# Minibinder variants against a murein L,D-transpeptidase family protein

The starting design was a 91-residue minibinder that laid its second and fourth helices against a murein L,D-transpeptidase catalytic domain family protein from Gammaproteobacteria. All structures and binding outcomes here were predicted by a model, and none was measured in an experiment.

Target sequence: MIDYGKPSSQKRFWVIDAAKRKVLFASYVSHGKNSGALYARNFSNVVNSHQTSIGIFRAAETYYGKHGYSLRLDGLSKGINDNARRRAIVIHGATYAHPSVIAKTGQLGRSWGCPALPSYLSKKVINTIKNGTYIYAFA

Starting binder sequence: LKYSMSEIVKMVSDHPELVILFKLMFKFVEEEGSKAIENILNDILDEVAKEYKKNGGKVSRAAGHALAMKFFRRLLKQADKDEAEEKKKNQ

Folding the sequences together gives this model.
């Protein structure tokens, strides 16, 4: 789950184990630079918008790319996020998503639309949710 | 539960992403077996049915997402509460 209604300076990314009623991970997550500064207010499915999409995604395959170990997302919300694969929207780690950036600037670093996680956590999260886990991002 | 999955899926069927969300809500409750989570879901489903009747046999995409958000926010609050109670048992 991602609650983009929260500021990037708060934890707003959760992985929940439904069977155990347990939060496996709670983390910060970046939004796209054209979605807003502290808050993500503007969302888009448009290629090259540099805006975050909301809606339902399905976690798909992993790969190593420009951002290192990354998890491809398929958008399941037609017209809202269904360009996610074409836009190369992935979960990945980044140092600009570290909590220390908040201490310096008052907000988390921003991506070009990808949900970026703290680099020390991203591999564990990706390995937990890959290959078919649903992701709900909302505002 | 006051409503079956098939009843709710029918109410939100115009919006396939809502069908996925509400199916996940039912699966979570069935797998959890928690009375507290079941009560949360019943409350949300009552609101879905009310919206369905009010709007002439449909649930809008916006209304459906608002209700899904409400469920998941309450779910997180309940998960935090259950974690705190579990730690007390282990002390």
């Amino acid at each position: 789950m991602i609650d983009y209604g929260k500021p990037s300076s708060q934890k707003r990314f959760w992985v929940i184990d439904a069977a155990k009623r347990k939060v496996l991970f709670a983390s910060y997550v970046s939004h796209g630079k054209n979605s807003g500064a502290l808050y993500a207010r503007n969302f888009s499915n448009v290629v090259n918008s540099h805006q975050t999409s909301i809606g339902i995604f399905r976690a798909a395959e992993t790969y190593y790319g420009k951002h290192g170990y990354s998890l491809r997302l398929d958008g399941l919300s037609k017209g809202i996020n269904d360009n996610a694969r074409r836009r190369a929207i992935v979960i990945h780690g980044a140092t600009y998503a570290h909590p220390s950036v908040i201490a310096k600037t008052g907000q988390l670093g921003r991506s070009w639309g990808c949900p970026a996680l703290p680099s020390y956590l991203s591999k564990k999260v990706i390995n937990t949710i890959k290959n078919g886990t649903y992701i709900y991002a909302f505002a | 539960l006051k409503y079956s999955m098939s009843e709710i899926v029918k109410m939100v069927s115009d919006h396939p992403e809502l069908v996925i969300l509400f199916k996940l809500m039912f699966k979570f409750v069935e797998e959890e077996g928690s009375k507290a989570i079941e009560n949360i879901l019943n409350d949300i489903l009552d609101e879905v049915a009310k919206e369905y009747k009010k709007n002439g046999g449909k649930v809008s995409r916006a209304a459906g997402h608002a209700l899904a958000m409400k469920f998941f926010r309450r779910l997180l609050k309940q998960a935090d509460k259950d974690e705190a109670e579990e730690k007390k048992k282990n002390q």

On binder helix 2, E17, I20, L21 and L24 covered a patch formed by target I56, S77, Y134 and Y136, while F28 met target I16 and A18. On helix 4, R61 rested on target I80, H65 hydrogen-bonded to target Y136, and M69, F72 and L76 spread across target M1, W14, I16, Y136 and F138. Salt bridges joined binder R73 to target D3, and binder E32 and D82 to target R21.

Each variant was made from, and compared with, the best design so far, called the incumbent. Residues belong to the binder unless identified as the target's.

## 1. S34E, R73H and A79D

Together, S34E, R73H and A79D lowered computed binding and were dropped. S34 had hydrogen-bonded to target R21, R73 had paired with target D3, and A79 had grazed target V23. The variant could not be placed reliably, so its contacts were unknown. A lost salt bridge or a charge beside the target's valine could have contributed.

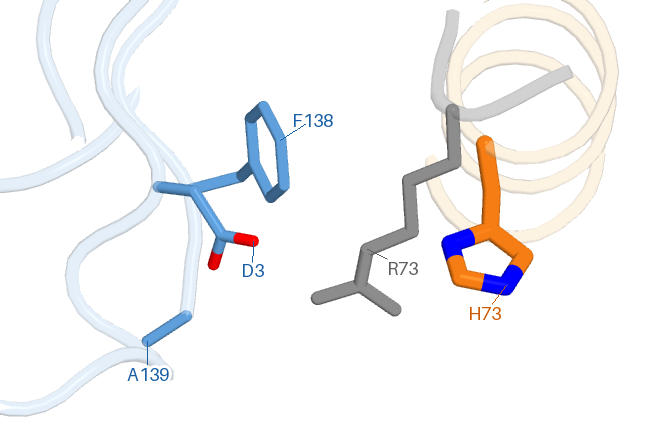
R73H is shown near target D3, F138 and A139, with the old side chain gray, the new one orange and the target's residues blue. Each close-up shows one of several predicted models, with close polar atoms joined by dashes; the text follows the consensus of the predictions, so the two can differ.

## 2. L21F, M69V and L76F

The combination of L21F, M69V and L76F was predicted to destabilize the complex. The original side chains all lay on hydrophobic surface: L21 on target I56 and Y136, M69 on target Y136 and F138, and L76 on target M1, W14 and I16. The replacements were also nonpolar, which suggested a problem of shape, but there was no dependable model to locate it.

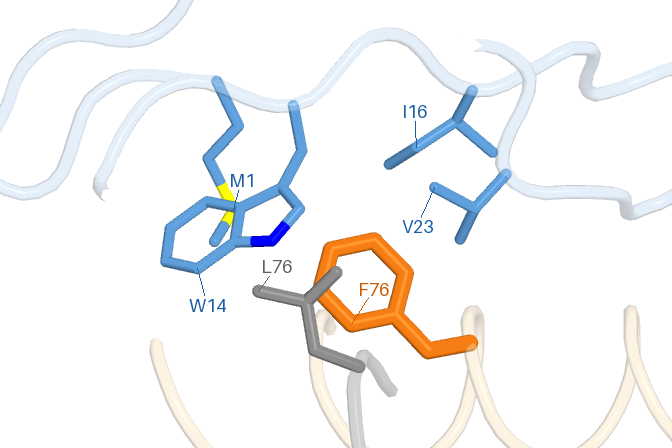
Binder edit L76F is shown with target M1, W14, I16 and V23.

## 3. F72M

F72M left predicted affinity about the same, and the starting design remained the incumbent. Methionine kept the phenylalanine's contacts with target M1 and Y136 and also reached target F138. An aromatic ring appeared dispensable here when a flexible, nonpolar chain could cover the same surface.

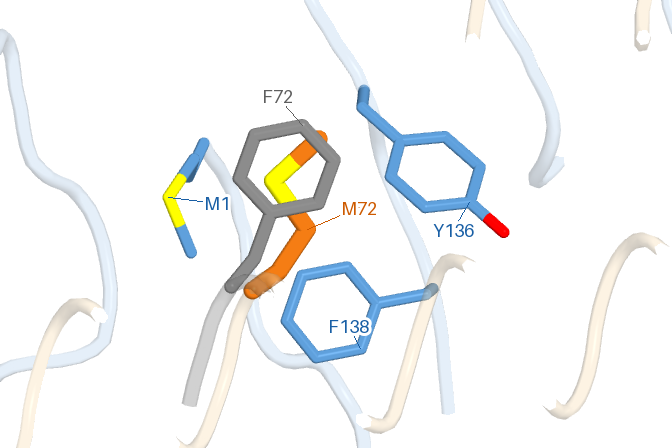
F72M is shown among target M1, Y136 and F138.

## 4. I20V and F72I

Computed binding went down with I20V and F72I. I20 had rested against target I56 and Y134, and F72 against target M1 and Y136. Both replacements were smaller and may have fallen short of those partners, although the variant's placement was too uncertain to confirm this or to blame either edit.

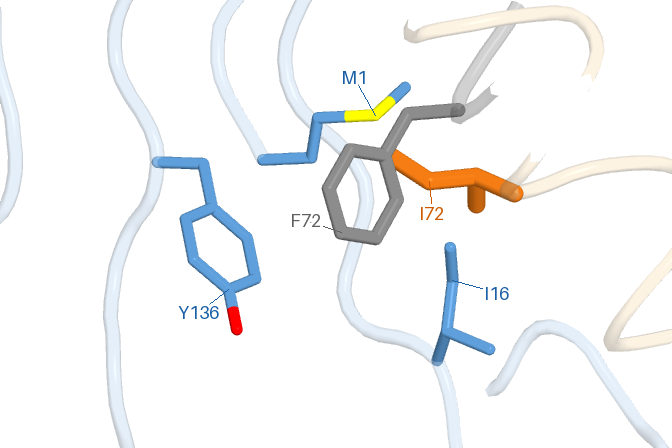
F72I appears beside target M1, I16 and Y136.

## 5. R73M

On its own, R73M was predicted to be harmful. Arginine had both leaned on target F138 and formed a salt bridge with target D3. Methionine offers a long chain without the positive charge, so the missing charge was a likely cause, though no trustworthy arrangement of the new complex emerged.

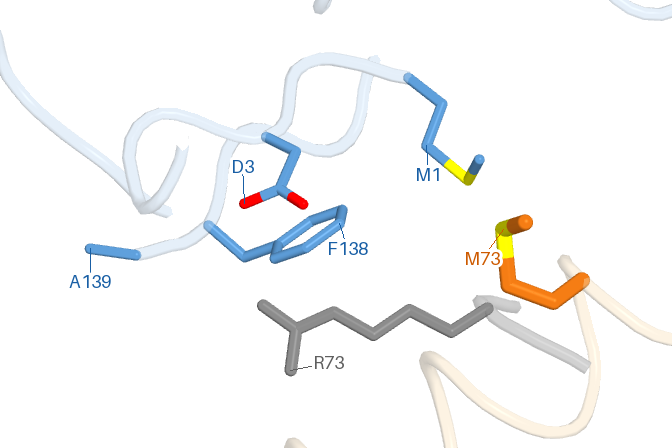
R73M is drawn with target M1, D3, F138 and A139.

## 6. E17D and M69A

With E17D and M69A, predicted affinity increased greatly, and this variant became the incumbent. E17 had lain against target I56 and S77, whereas the shorter D17 left the isoleucine and hydrogen-bonded to the serine. A69 kept the methionine's contact with target F138 but no longer reached target Y136. Elsewhere, F72 gained contact with target F138, and D82 lost its salt bridge to target R21.

The new hydrogen bond, or closer seating of helix 4 over a small residue, could explain the gain. Neither edit was tested alone.

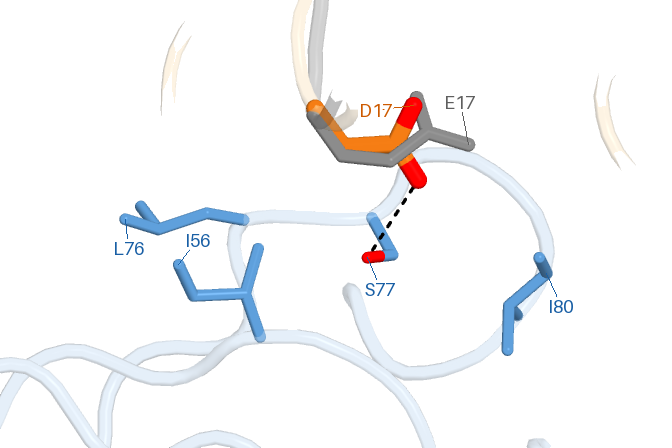
E17D is shown with target I56, L76, S77 and I80.

## 7. E32F, R61L and F72Y

E32F, R61L and F72Y jointly decreased predicted affinity and were not kept. In the incumbent, R61 hydrogen-bonded to the backbone of target K78 and lay along target I80; leucine lost the bond and only brushed the isoleucine. F32 met target A18 and R21, with a backbone hydrogen bond to the latter, and Y72 kept the phenylalanine's partners. The loss at position 61 was a plausible cause, but was not isolated.

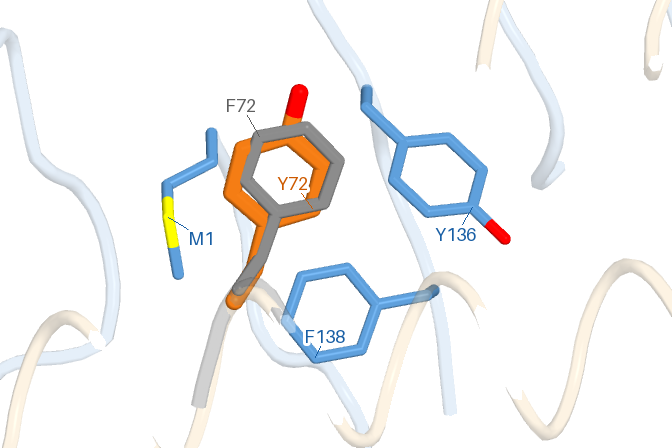
F72Y appears with target M1, Y136 and F138.

## 8. R73E

The charge reversal R73E was predicted to destabilize the complex. Glutamate still touched target F138, but it gave up arginine's hydrogen bond to the backbone of target A139 and put a negative charge close to target D3, the former salt-bridge partner. I20 and F72 also lost some packing. Taken with R73M, this pointed to a preference for positive charge.

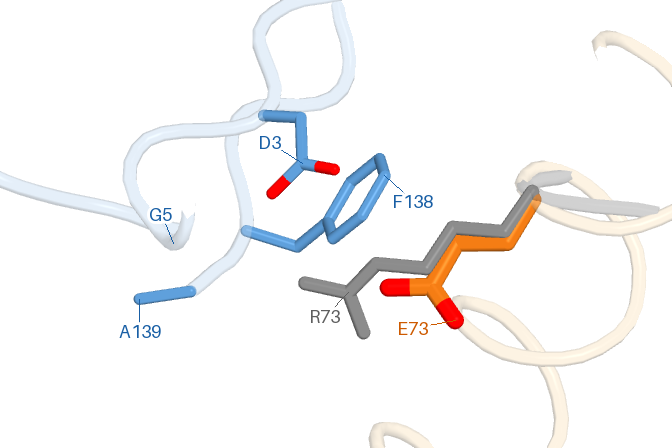
R73E is shown near target D3, G5, F138 and A139.

## 9. L21M

L21M sent computed binding sharply down. Methionine touched target I56 and Y136 just as leucine had, but H65, on the other interface helix, lost both its hydrogen bond and its packing with target Y136. Leucine's branched shape may have helped hold that tyrosine and the histidine together, a role that similar hydrophobicity would not guarantee.

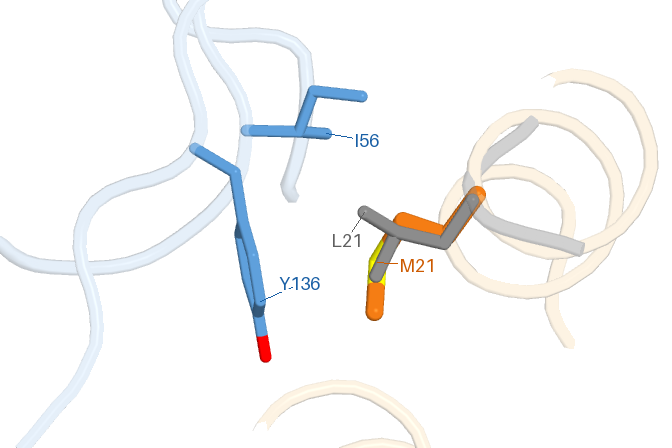
L21M is drawn beside target I56 and Y136.

## 10. E32S

E32S was predicted to be helpful and was carried forward. In the incumbent, E32 had touched target A19 and R21 without the salt bridge seen in the starting design. Serine kept only the contact with the arginine, and I20 lost contact with target I56. These contacts did not explain the gain, though shedding an unpaired charge at the interface may have helped.

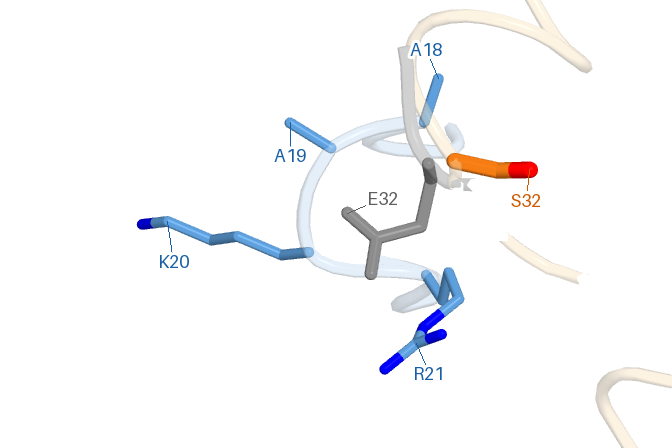
E32S is shown with target A18, A19, K20 and R21.

## 11. F72E

Predicted affinity decreased steeply with F72E. Glutamate sat among the same target residues, M1, Y136 and F138, while H65 lost its packing on target Y136. Since methionine had been tolerated here, the likely cost was drawing a carboxylate out of water into a largely nonpolar site.

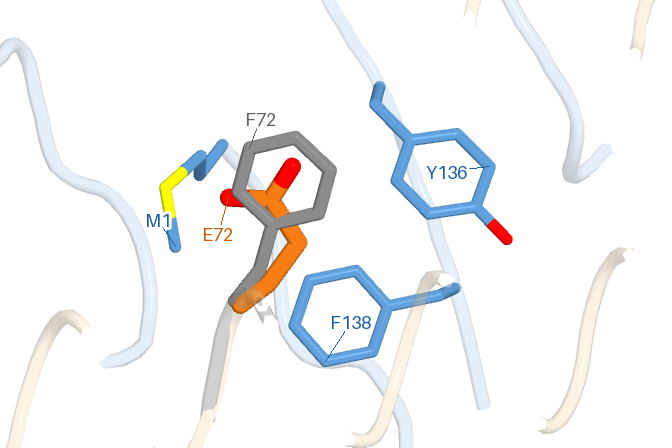
F72E is drawn among target M1, Y136 and F138.

## 12. A79L

A79L was predicted to stabilize the complex and joined the incumbent. Where alanine had scarcely reached target V23, leucine settled against target I16, R21 and V23. S32 also gained a backbone hydrogen bond to target R21. The larger side chain apparently filled unused space, helped by the fact that an arginine's carbon chain can serve as nonpolar surface.

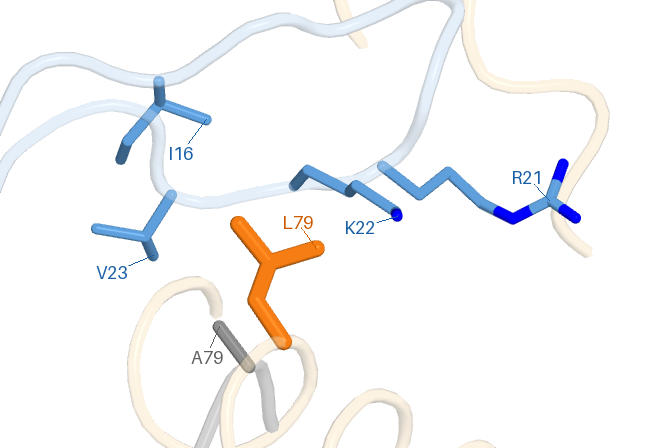
A79L appears with target I16, R21, K22 and V23.

## 13. L76F

Tested alone, binder edit L76F was predicted to be very harmful. Leucine had contacted target W14 in the incumbent, and phenylalanine reached target M1 and I16 as well, but the backbone hydrogen bond between S32 and target R21 disappeared. The ring may have been too bulky and shifted the neighboring interface. Touching more of the target did not mean a better modelled fit.

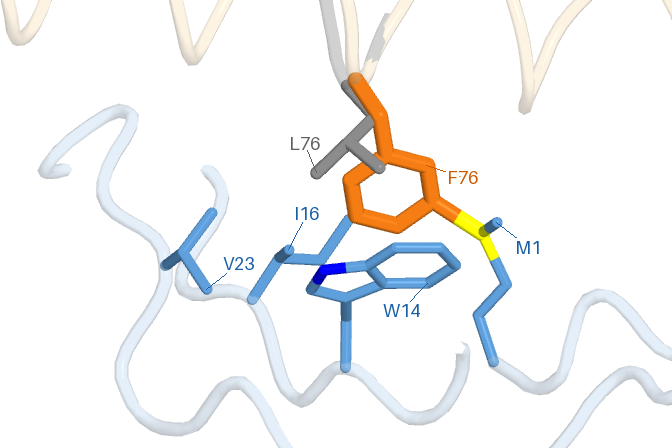
Binder edit L76F is drawn beside target M1, W14, I16 and V23.

## 14. D17L, F72Y and R73T

After D17L, F72Y and R73T, computed binding fell far below the incumbent's. L17 lay against target I56 and S77 but lacked the aspartate's hydrogen bond. Y72 no longer met target F138, and T73 made no lasting contact, forfeiting arginine's links to target D3, F138 and A139. I20 and R61 lost interactions too. The missing polar anchors probably mattered, although the edits' shares could not be separated.

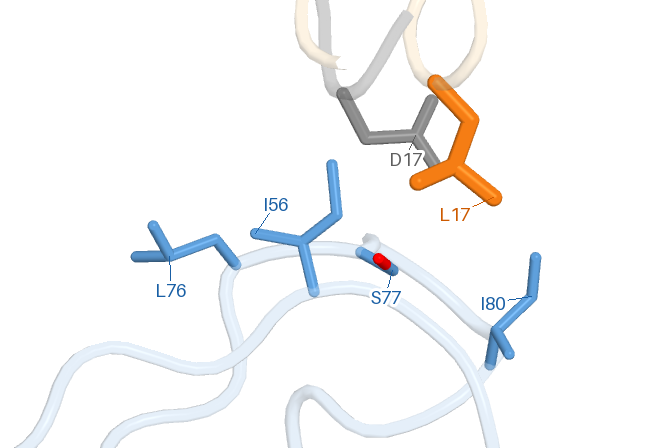
D17L is shown near target I56, L76, S77 and I80.

## 15. L21Y

L21Y was predicted to destabilize the complex severely. Tyrosine retained the contacts with target I56 and Y136, yet H65 again lost its hydrogen bond and packing with target Y136. A flexible chain and a large ring had now produced the same disruption, which strengthened the inference that position 21 depended on leucine's shape.

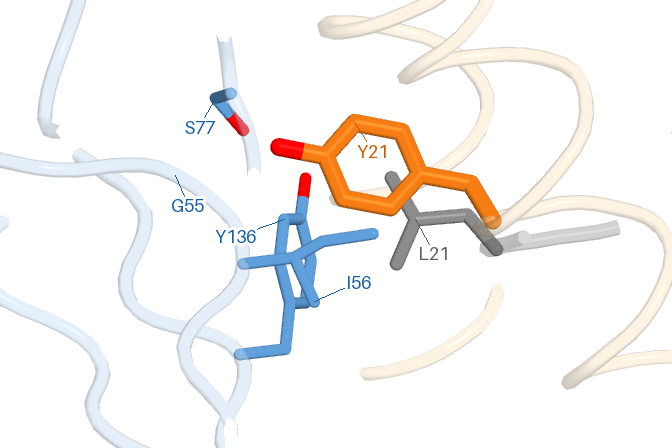
L21Y appears beside target G55, I56, S77 and Y136.

## 16. F28I, A49V and D80Q

Computed binding went up with F28I, A49V and D80Q, and all three passed into the incumbent. I28 stayed on target A18 but lost the phenylalanine's contact with target I16. Position 49, in helix 3, had no persistent contact before or after, and position 80 traded a glancing touch on target V23 for one on target W14. The contacts offered no clear explanation, and no single edit could be credited.

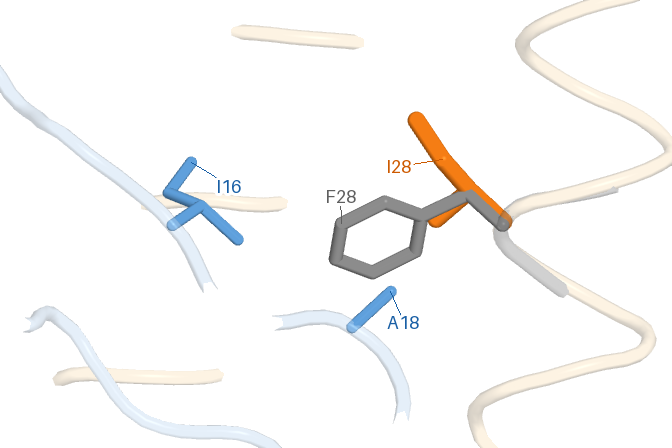
F28I is shown with target I16 and A18.

## 17. H65W

H65W decreased predicted affinity. Tryptophan spread over target I54, G55, S77 and I80 and kept the backbone hydrogen bond to target Y136, but lost histidine's side-chain hydrogen bond and packing with that tyrosine. R61 also came away from target I80. The broader coverage seemingly did not repay the loss of a specific polar pairing.

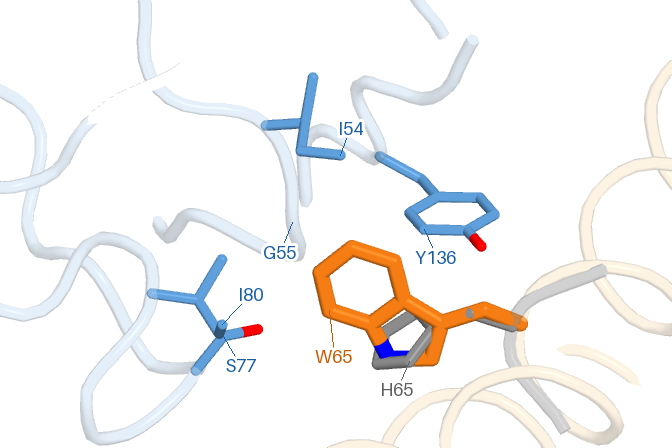
H65W is drawn with target I54, G55, S77, I80 and Y136.

## 18. F72P, R73P and L76A

As a set, F72P, R73P and L76A were predicted to be highly harmful. P72 kept the phenylalanine's partners, but P73 held only target F138, losing the polar links to target D3 and A139. A76 touched target W14 without reaching target M1, and H65 and A68 lost packing on target Y136. Proline cannot donate a backbone hydrogen bond, so adjacent prolines may also have distorted helix 4.

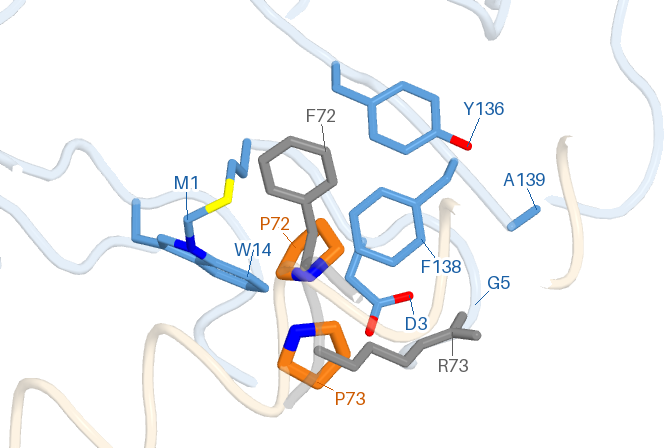
F72P and R73P are shown with target residues including M1, D3, Y136, F138 and A139.

## The final design

The best design overall was variant 16, which carried E17D, F28I, E32S, A49V, M69A, A79L and D80Q. Its computed binding was far above that of the starting design, and its interface was modelled with confidence.

Final binder sequence: LKYSMSEIVKMVSDHPDLVILFKLMFKIVEESGSKAIENILNDILDEVVKEYKKNGGKVSRAAGHALAAKFFRRLLKQLQKDEAEEKKKNQ

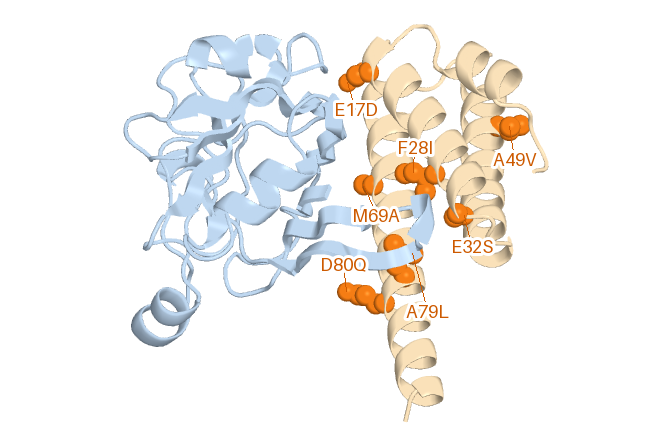
The whole final complex is shown with the target pale blue, the binder pale orange and the side chains that differ from the start as orange spheres.

## What the predictions favored

The predictions favored a closely fitted nonpolar core over target M1, W14, I56, Y134, Y136 and F138, supplied mainly by binder I20, L21, L24, F72 and L76. Leucine was preferred at positions 21 and 76, where aromatic replacements tested alone were very costly, as was methionine at 21. Position 72 accepted phenylalanine or methionine. Added bulk paid off at position 79, where leucine reached target I16, R21 and V23.

Around that core, the predictions favored arginine at 73 opposite target D3, histidine at 65 bonded to target Y136, and serine over glutamate at 32. Aspartate at 17, bonded to target S77, and alanine at 69 were supported only as a pair. The case for R61, which reached the backbone of target K78, also rested on a combined variant.

The changes to avoid, by these predictions, were a negative charge at 72, removal of the positive charge at 73, anything that parted H65 from target Y136, and probably prolines within helix 4.